Researcher: The target is a co-chaperone DjlA N-terminal domain-containing protein from Winogradskyella: MNSDTHLEFYRRLGHLFYAIAATDNGIKDEEFKILETLVYKDWLSENEDAKSILETFKHLQANEAEDSNTYFQHFVDFKRAHYALFNKTINSKILNTATAITTSFSGQNKSELILLAKLDIELKK

The starting nanobody, numbered sequentially along its chain, is: QLQLVESGGGLVQAGGSMRLSCAASRNERIFGVGWHRQAPGKQRELVAKIIAEVTIYADSVKGRFTISRDNTKNTVYLQMNSLKVEDTAVYYCAAILRAGFMQYWGQGTQVTVSS

The two are predicted to dock like this:
């Protein structure tokens, strides 16, 4: 995998996690705390380029980008163009991270659960 | 349908300790668990949670509260030490089942901290 595609992989994960966190209540501090903790624990420990997940998330948040479907589709488009990057281990880690963000309990709603269901289906393709 | 039953609440003096328990009614795979609280006139807030093996605490309880999980008993605990009057609230247990699609809440247990 070339370095441009590798870095884009982490940027597209940032798009995905932003889309899930921002569905209908705005982004809460606890959702970012969960993402930050998981990125340090499970993603950055394997590759320092994973910091792009957090940088992309913050960039989208600062620009008040709130169209969850657009950023969810950005991830889906990238995944379908680069299937080889998405093995069972990576897909499980993506789903676990996405689910942990939506399980803040204080803001979880039907829209977040629908996006999680769509993600689960997409990762099995 | 999963049911969550909290226990262990009640009255305690400031500086004291209390342990809350949350038992699941079925032996189902639980992906995440947590405790939230709601004081009178305030919004419900996170206290502590375990999600995807990650433990998160609210800043207001760090160092004083400990969440733990006993998967063999399908039970989650909240150990609360050095309690303050400000910790007075109804405490709710919450759980997310596998894949995060189903969220369940308990009915809550009152914790009252007297000065």
């Amino acid at each position: 995998m070339n370095s441009d595609t590798h870095l884009e992989f982490y940027r597209r994960l940032g798009h995905l996690f932003y889309a899930i966190a921002a569905t209908d209540n705005g982004i809460k501090d606890e959702e970012f705390k969960i993402l930050e903790t998981l990125v340090y624990k499970d993603w950055l420990s394997e590759n320092e380029d994973a910091k792009s997940i957090l940088e992309t998330f913050k960039h989208l948040q600062a620009n008040e980008a709130e169209d969850s479907n657009t950023y969810f589709q950005h991830f889906v488009d990238f995944k379908r163009a680069h299937y080889a990057l998405f093995n069972k281990t990576i897909n499980s880690k993506i789903l676990n991270t996405a689910t942990a963000i939506t399980t803040s309990f204080s803001g979880q709603n039907k829209s977040e659960l629908i996006l999680l269901a769509k993600l689960d289906i997409e990762l099995k393709k | 349908q999963l049911q969550l039953v909290e226990s262990g609440g009640g009255l305690v003096q400031a500086g004291g300790s209390m342990r809350l328990s949350c038992a699941a009614s079925r032996n189902e795979r639980i992906f995440g668990v947590g405790w939230h609280r709601q004081a009178p006139g305030k919004q419900r807030e996170l206290v502590a949670k375990i999600i995807a093996e990650v433990t998160i605490y609210a800043d207001s309880v760090k160092g004083r509260f400990t969440i733990s999980r006993d998967n063999t008993k399908n039970t989650v605990y909240l150990q609360m030490n050095s309690l303050k009057v400000e910790d007075t609230a109804v405490y709710y247990c919450a759980a997310i089942l596998r894949a995060g699609f189903m969220q369940y809440w308990g009915q809550g247990t009152q914790v009252t901290v007297s000065s």

Modeller: All the structures and binding effects here come from computation, not measurement.

Researcher: The first round changes the binder's isoleucine 56 to phenylalanine, in CDR2, where it rests against target Ile34. Is the predicted effect on affinity positive, negative or null?

Modeller: Essentially null, so the starting design remains the reference, our best so far. The ring meets target Glu30 and Lys33 instead, probably trading one contact for others of similar worth.

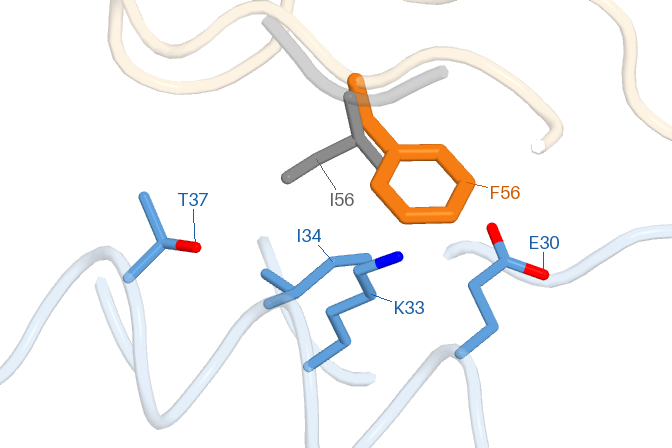
Isoleucine 56 to phenylalanine, with the old side chain gray, the new one orange, and target Glu30, Lys33, Ile34 and Thr37 blue. Throughout, dashed lines are the polar contacts of just the one model drawn; the text follows the consensus of the predictions, so the two can differ.

Researcher: In CDR3, take alanine 94 to lysine, alanine 95 to lysine and phenylalanine 101 to tyrosine. Ala94 sits against target Phe105, which Ala95 only grazes, while Phe101 covers target Leu116, Ala117 and Asp120. Would modelled binding be worse or better?

Modeller: Worse, and no reliable pose emerges. Burying lysine charges beside an aromatic ring may be costly, but the edits' effects can't be separated.

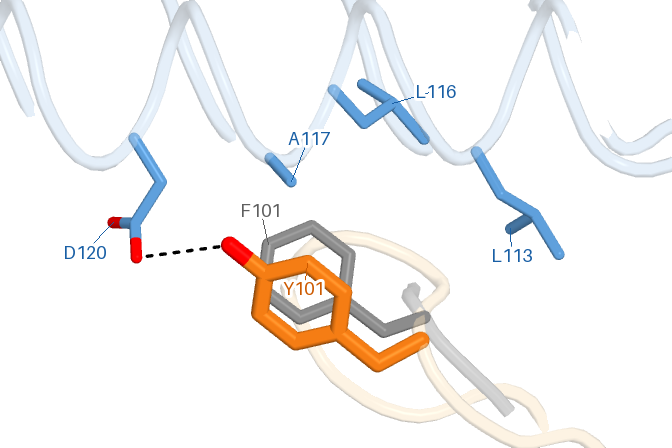
Phenylalanine 101 to tyrosine, with target Leu113, Leu116, Ala117 and Asp120.

Researcher: Binder Ile51, in CDR2, touches target Ala100 and Phe105. Does changing isoleucine 51 to tyrosine do anything to predicted binding?

Modeller: Yes, it weakens it. The binder can't be placed with confidence, and my inference is that tyrosine is too bulky for this spot.

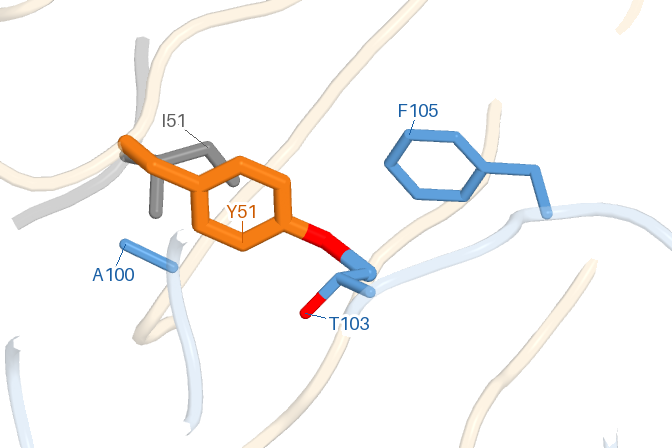
Isoleucine 51 to tyrosine, with target Ala100, Thr103 and Phe105.

Researcher: Next come glycine 32 to isoleucine in CDR1 and glutamine 103 to glycine in CDR3. Both old residues brush target Phe105, and the glutamine also skims target Gln108. Is this variant predicted to outperform the reference?

Modeller: It is, and it becomes the reference. The pose shifts, and binder Ile32 lies against target Thr99, Ala100 and Phe105. Binder Ala99 gains a backbone hydrogen bond to target Asn96, and binder Lys62 no longer sits near the like charge of target Lys33. Isoleucine plausibly fills a hydrophobic gap, though neither edit is tested alone.

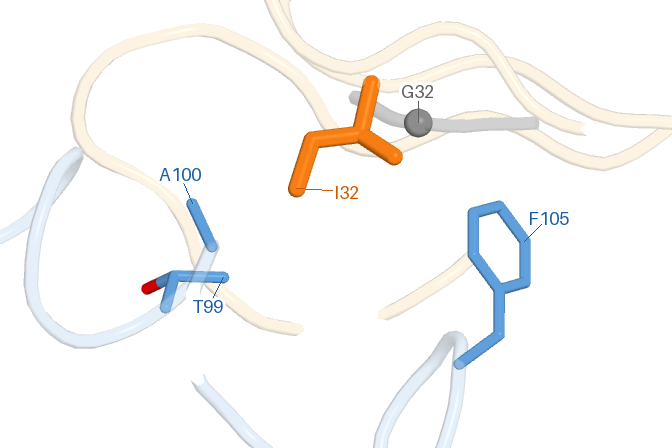
Glycine 32 to isoleucine, with target Thr99, Ala100 and Phe105.

Researcher: Now take isoleucine 51 to leucine, isoleucine 56 to asparagine and phenylalanine 101 to tyrosine. Ile51 touches target Ile34 and Ala100, Ile56 touches target Glu30 and Ile34, and Phe101 spans target Thr99, Leu113, Leu116, Ala117 and Asp120. Do these edits reduce computed affinity?

Modeller: Yes, greatly, leaving no dependable pose. Added polarity at hydrophobic contacts could be responsible, as could the altered branching at position 51.

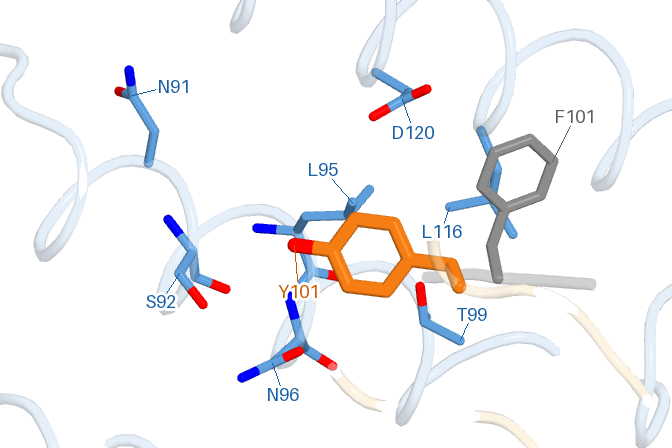
Phenylalanine 101 to tyrosine, laid onto the earlier design's pose, with target residues including Leu95, Thr99, Leu116 and Asp120.

Researcher: Binder Ala94 still contacts target Phe105. How would you characterise the impact of alanine 94 to methionine on the modelled bound state?

Modeller: It is strongly destabilised. There is no trustworthy pose to inspect, but the space beside that ring probably suits only a small side chain.

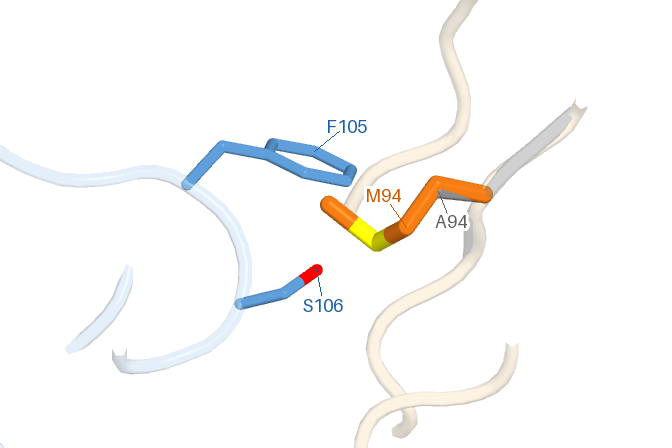
Alanine 94 to methionine, laid onto the earlier design's pose, with target Phe105 and Ser106.

Researcher: In CDR3, Ala99 makes a backbone hydrogen bond to target Asn96. Is the expected effect of alanine 99 to glycine on affinity positive, negative or null?

Modeller: Positive, and the edit is carried forward. The hydrogen bond stays, and binder Lys49 regains a contact with target Phe105. Glycine may let the loop settle more comfortably, though the local contacts don't explain the gain.

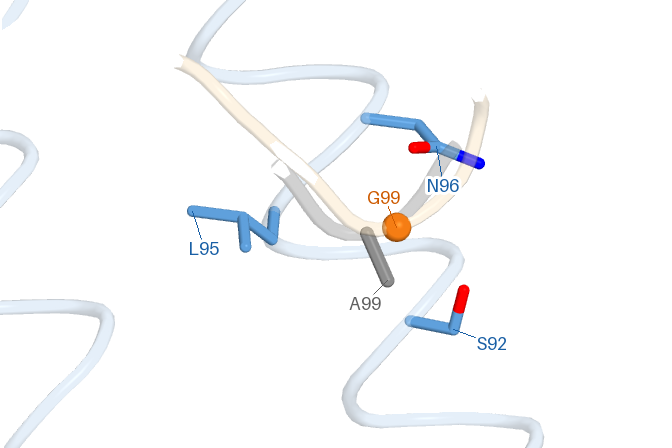
Alanine 99 to glycine, with target Ser92, Leu95 and Asn96.

Researcher: In CDR2, Val54 leans on the target's helical residues Ile34 and Thr37. Would valine 54 to leucine make predicted binding worse or better?

Modeller: Better, giving a new reference. Leucine keeps both partners, while binder Phe31 reaches target Leu38, binder Leu46 meets target Phe105, and binder Gly99 adds a backbone hydrogen bond to target Ser92. The longer aliphatic chain may seat the binder more snugly.

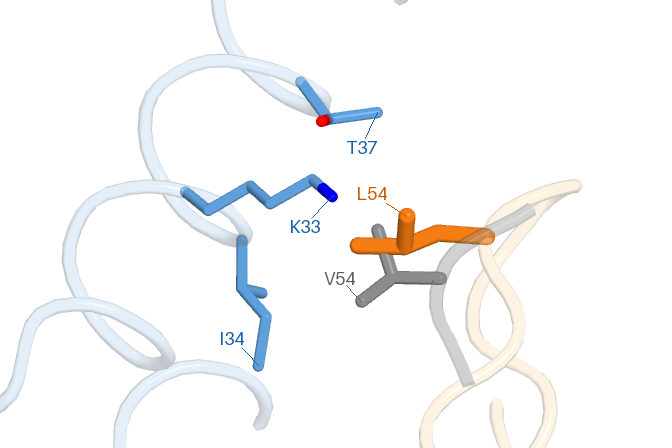
Valine 54 to leucine, with target Lys33, Ile34 and Thr37.

Researcher: This round pairs isoleucine 56 to phenylalanine with phenylalanine 101 to isoleucine. Ile56 contacts target Glu30 and Ile34, and Phe101 contacts target Leu95, Thr99, Leu116, Ala117 and Asp120. Does the pair do anything to computed binding?

Modeller: Yes, it weakens it. Position 56 keeps its partners, but Ile101 loses target Thr99 and Asp120. I suspect the smaller side chain at 101, though this pair can't establish that.

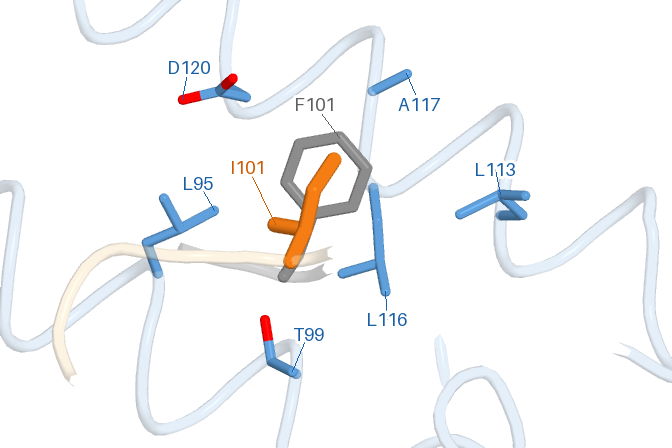
Phenylalanine 101 to isoleucine, with target Leu95, Thr99, Leu113, Leu116, Ala117 and Asp120.

Researcher: Take phenylalanine 101 to isoleucine alone, starting from those same contacts. Is it correct to say it outperforms the reference in predicted binding?

Modeller: No, it underperforms. The same contacts disappear, along with backbone hydrogen bonds from CDR3 to target Ser92 and Asn96, and the salt bridge from binder Glu53 to target Lys41. The broad ring seems to cover this helical surface better than a compact, branched chain.

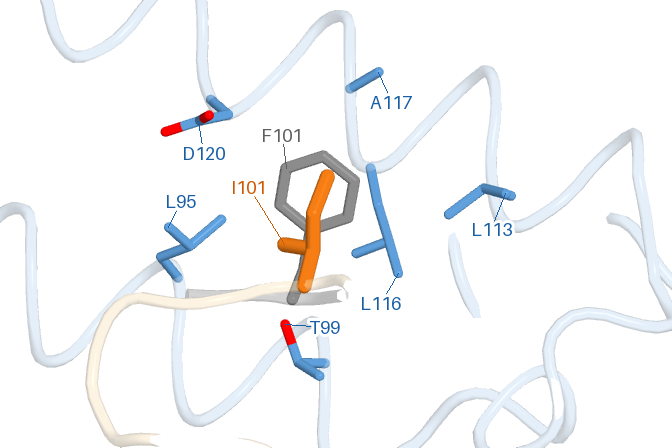
Phenylalanine 101 to isoleucine, among target residues including Leu95, Thr99, Leu116 and Asp120.

Researcher: Next are phenylalanine 31 to leucine in CDR1, isoleucine 51 to valine and isoleucine 56 to phenylalanine. Phe31 touches target Leu38, Asn96 and Ala100; Ile51 touches target Ile34, Leu38 and Ala100; Ile56 touches target Glu30 and Ile34. Do they reduce predicted affinity?

Modeller: No, they raise it, and all three enter the reference. Leu31 and Val51 both give up target Leu38, Leu31 adds target Thr99, and Phe56 keeps the same partners. Binder Ala52 now reaches target Thr37 and Leu38, although CDR3 loses some contacts. Trimming two side chains may let CDR2 move closer, but no single edit can take the credit.

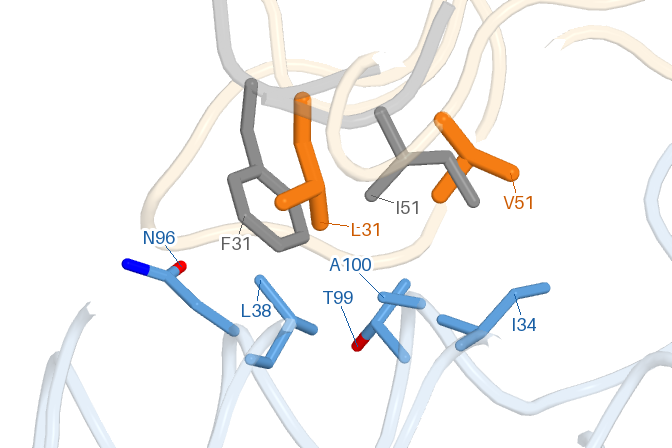
Phenylalanine 31 to leucine and isoleucine 51 to valine, with target Ile34, Leu38, Asn96, Thr99 and Ala100.

Researcher: In CDR3, Ile96 lies against target Thr99 and Phe105. What does isoleucine 96 to phenylalanine do to the modelled bound state?

Modeller: It destabilises it. The ring keeps both partners and adds target Ser104, so the contacts don't explain the loss. Isoleucine's shape may simply fit better.

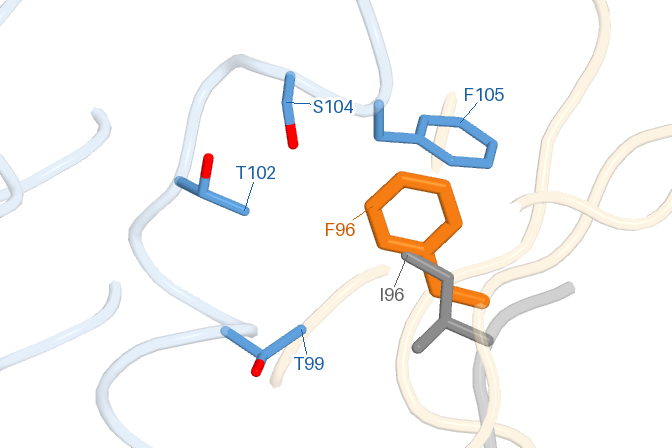
Isoleucine 96 to phenylalanine, with target Thr99, Thr102, Ser104 and Phe105.

Researcher: Consider glycine 34 to leucine in CDR1, with arginine 98 to glutamine and glycine 100 to aspartate in CDR3. Gly34 grazes target Phe105, Arg98 rests on target Asn96, and Gly100 skims target Leu95 and Thr99. Is the computed effect on affinity positive, negative or null?

Modeller: Strongly negative. Leu34 presses on target Phe105, and the other two keep similar contacts. However, the pose shifts, parting binder Lys49, Val51 and Ala52 from target Phe105, Ala100 and Thr37, respectively. Leucine's bulk might displace CDR2, though the charge changes could also matter.

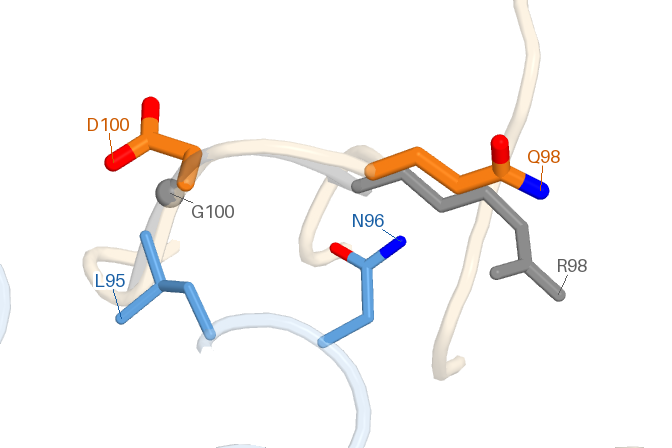
Arginine 98 to glutamine and glycine 100 to aspartate, with target Leu95 and Asn96.

Researcher: Binder Leu54 now sits on target Lys33 and Ile34, and binder Gly100 still skims target Leu95 and Thr99. Would leucine 54 to serine plus glycine 100 to tyrosine make expected binding worse or better?

Modeller: Much worse. In a shifted pose, Ser54 hydrogen-bonds to target Lys41, Tyr100 finds no lasting partner, and binder Lys49 swaps its salt bridge with target Glu30 for hydrogen bonds to the target's backbone. The new polar contacts apparently fail to repay the losses.

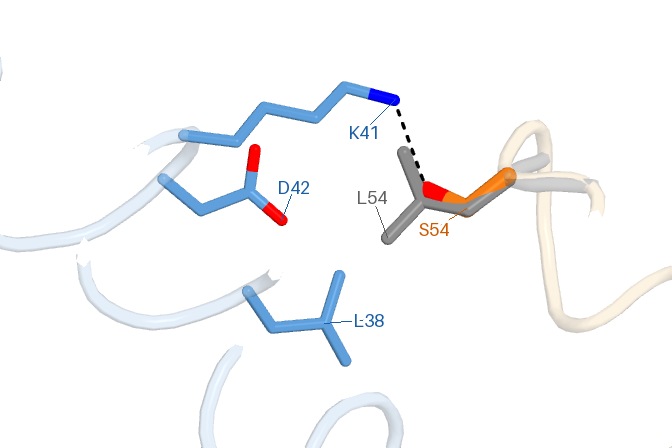
Leucine 54 to serine, with the old binder laid onto the new pose beside target Leu38, Lys41 and Asp42.

Researcher: Now come isoleucine 96 to glycine, arginine 98 to alanine and glycine 99 to alanine. Ile96 contacts target Thr99 and Phe105, while Arg98 and the Gly99 backbone engage target Asn96. Does this reduce modelled affinity?

Modeller: Yes, sharply. Gly96 has no stable contact, both alanines merely brush the target, and binder Phe101 loses target Thr99, Ala117 and Asp120. Together the edits probably remove the support that positions CDR3.

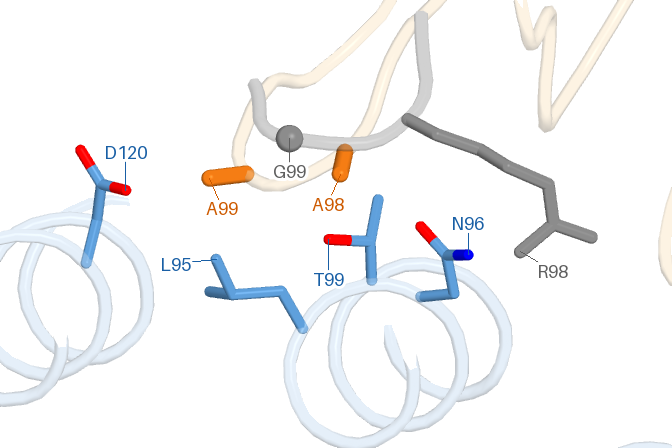
Glycine 99 to alanine and arginine 98 to alanine, with the old binder laid onto the new pose beside target Leu95, Asn96, Thr99 and Asp120.

Researcher: What about leucine 54 to aspartate alone, at the contact with target Lys33 and Ile34? Is it predicted to outperform the reference?

Modeller: No, it falls far short. Asp54 hydrogen-bonds to target Thr37 but loses leucine's contacts and forms no salt bridge with target Lys33. Leucine probably uses that lysine's hydrocarbon stem, so a nearby positive charge need not call for an acid.

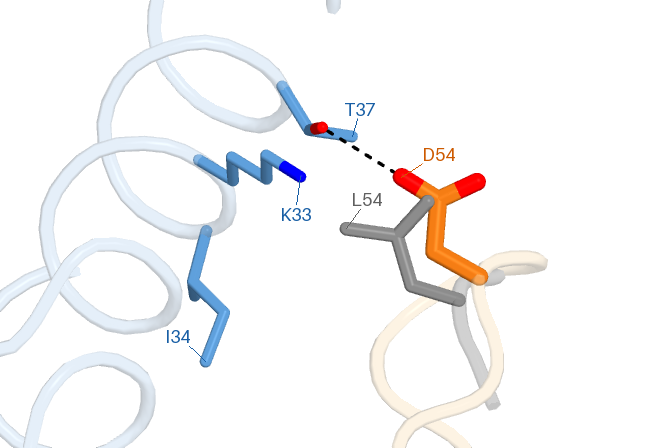
Leucine 54 to aspartate, with target Lys33, Ile34 and Thr37.

Researcher: Take alanine 94 to proline, isoleucine 96 to aspartate and glycine 99 to glutamine. Ala94 and Ile96 touch target Phe105, Ile96 also meets target Thr99, and Gly99 bonds to target Asn96. How does the computed bound state fare?

Modeller: It is severely destabilised, with no convincing pose. Proline may distort the backbone, aspartate puts charge at a hydrophobic contact, and glutamine restricts a flexible position. Any could contribute.

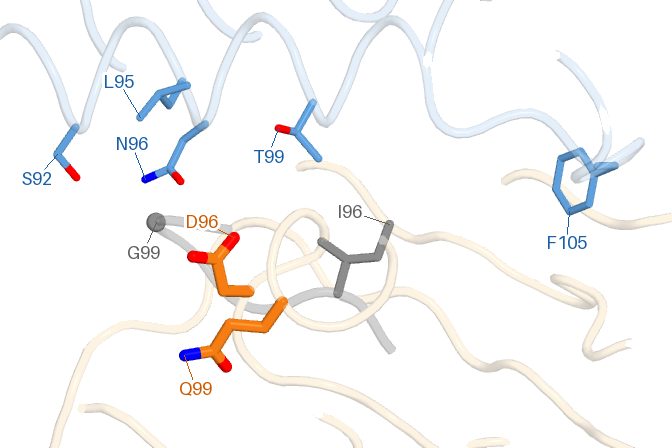
Isoleucine 96 to aspartate and glycine 99 to glutamine, with target Ser92, Leu95, Asn96, Thr99 and Phe105.

Researcher: Back at the contact with target Lys33 and Ile34, is the predicted effect of leucine 54 to tryptophan positive, negative or null?

Modeller: Heavily negative. Trp54 rests on target Thr37 instead, binder Ala52 loses that residue, and binder Lys49 loses target Phe105. Hydrophobicity alone seems insufficient, and the ring is probably too large for leucine's place.

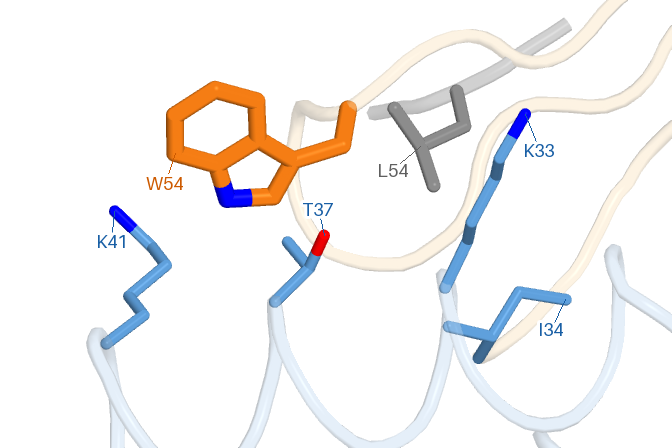
Leucine 54 to tryptophan, with target Lys33, Ile34, Thr37 and Lys41.

Researcher: This round combines leucine 54 to glutamate, alanine 94 to leucine and glycine 100 to tyrosine. Leu54 contacts target Lys33 and Ile34, Ala94 contacts target Phe105, and Gly100 grazes target Leu95 and Thr99. Would modelled binding be worse or better?

Modeller: Far worse. Glu54 only brushes target Thr37, Leu94 and Tyr100 gain no partners, and binder Lys49 loses target Glu30 and Phe105. That fits the earlier trouble with charge at 54 and bulk at 94, without isolating either.

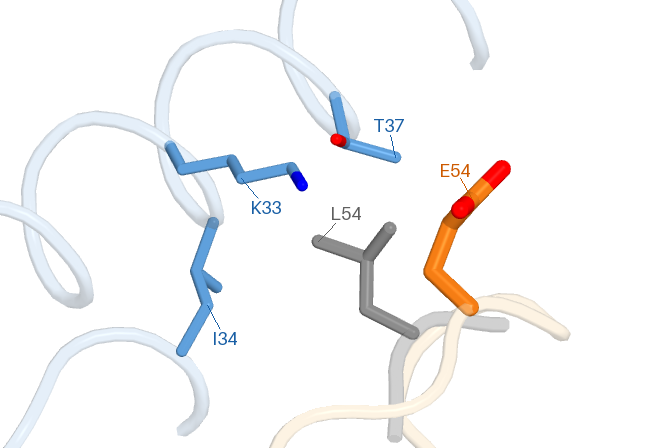
Leucine 54 to glutamate, with target Lys33, Ile34 and Thr37.

Researcher: Which design comes out best overall?

Modeller: The reference from round eleven, which is predicted to bind far better than the start and has a confidently modelled interface. It carries Leu31, Ile32, Val51, Leu54, Phe56, Gly99 and Gly103: QLQLVESGGGLVQAGGSMRLSCAASRNERILIVGWHRQAPGKQRELVAKIVAELTFYADSVKGRFTISRDNTKNTVYLQMNSLKVEDTAVYYCAAILRGGFMGYWGQGTQVTVSS

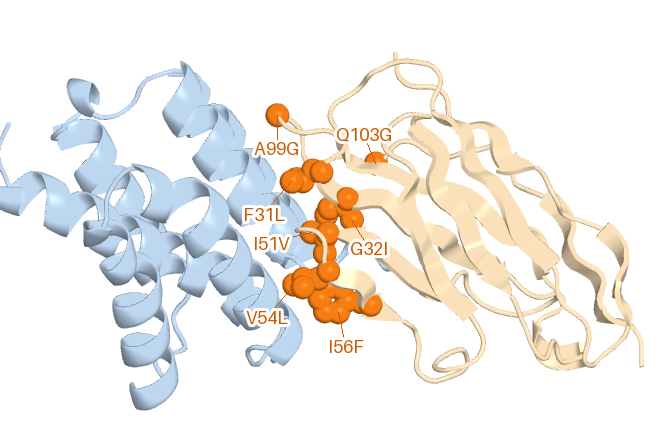
The final complex, with the target pale blue, the binder pale orange and the side chains that differ from the start as orange spheres.

Researcher: What does this target want from a binder?

Modeller: The predictions favor well-sized hydrophobic contacts in three places. First, the target's loop residue Phe105 is surrounded by binder Ile32, His36, Leu46, Lys49, Ala94 and Ile96. Keep 94 small and 96 a branched aliphatic. Isoleucine at 32 looks useful, though it arrives together with Gly103.

Second, the target's helix from Glu30 to Lys41 meets CDR2. Leucine at binder position 54 beats valine, and far outdoes aspartate or tryptophan. Position 51 suits a modest aliphatic rather than tyrosine, and 56 accepts isoleucine or phenylalanine. Binder Lys49 and Glu53 add salt bridges to target Glu30 and Lys41, respectively.

Third, target Thr99, Leu116, Ala117 and Asp120 favor phenylalanine over isoleucine at binder position 101, while tyrosine there appears only in losing combinations. Nearby, glycine is preferred to alanine at binder position 99, whose backbone bonds to target Asn96.

Avoid crowding target Phe105, stripping the side chains that support CDR3, or giving up well-fitted hydrophobic packing for a lone hydrogen bond.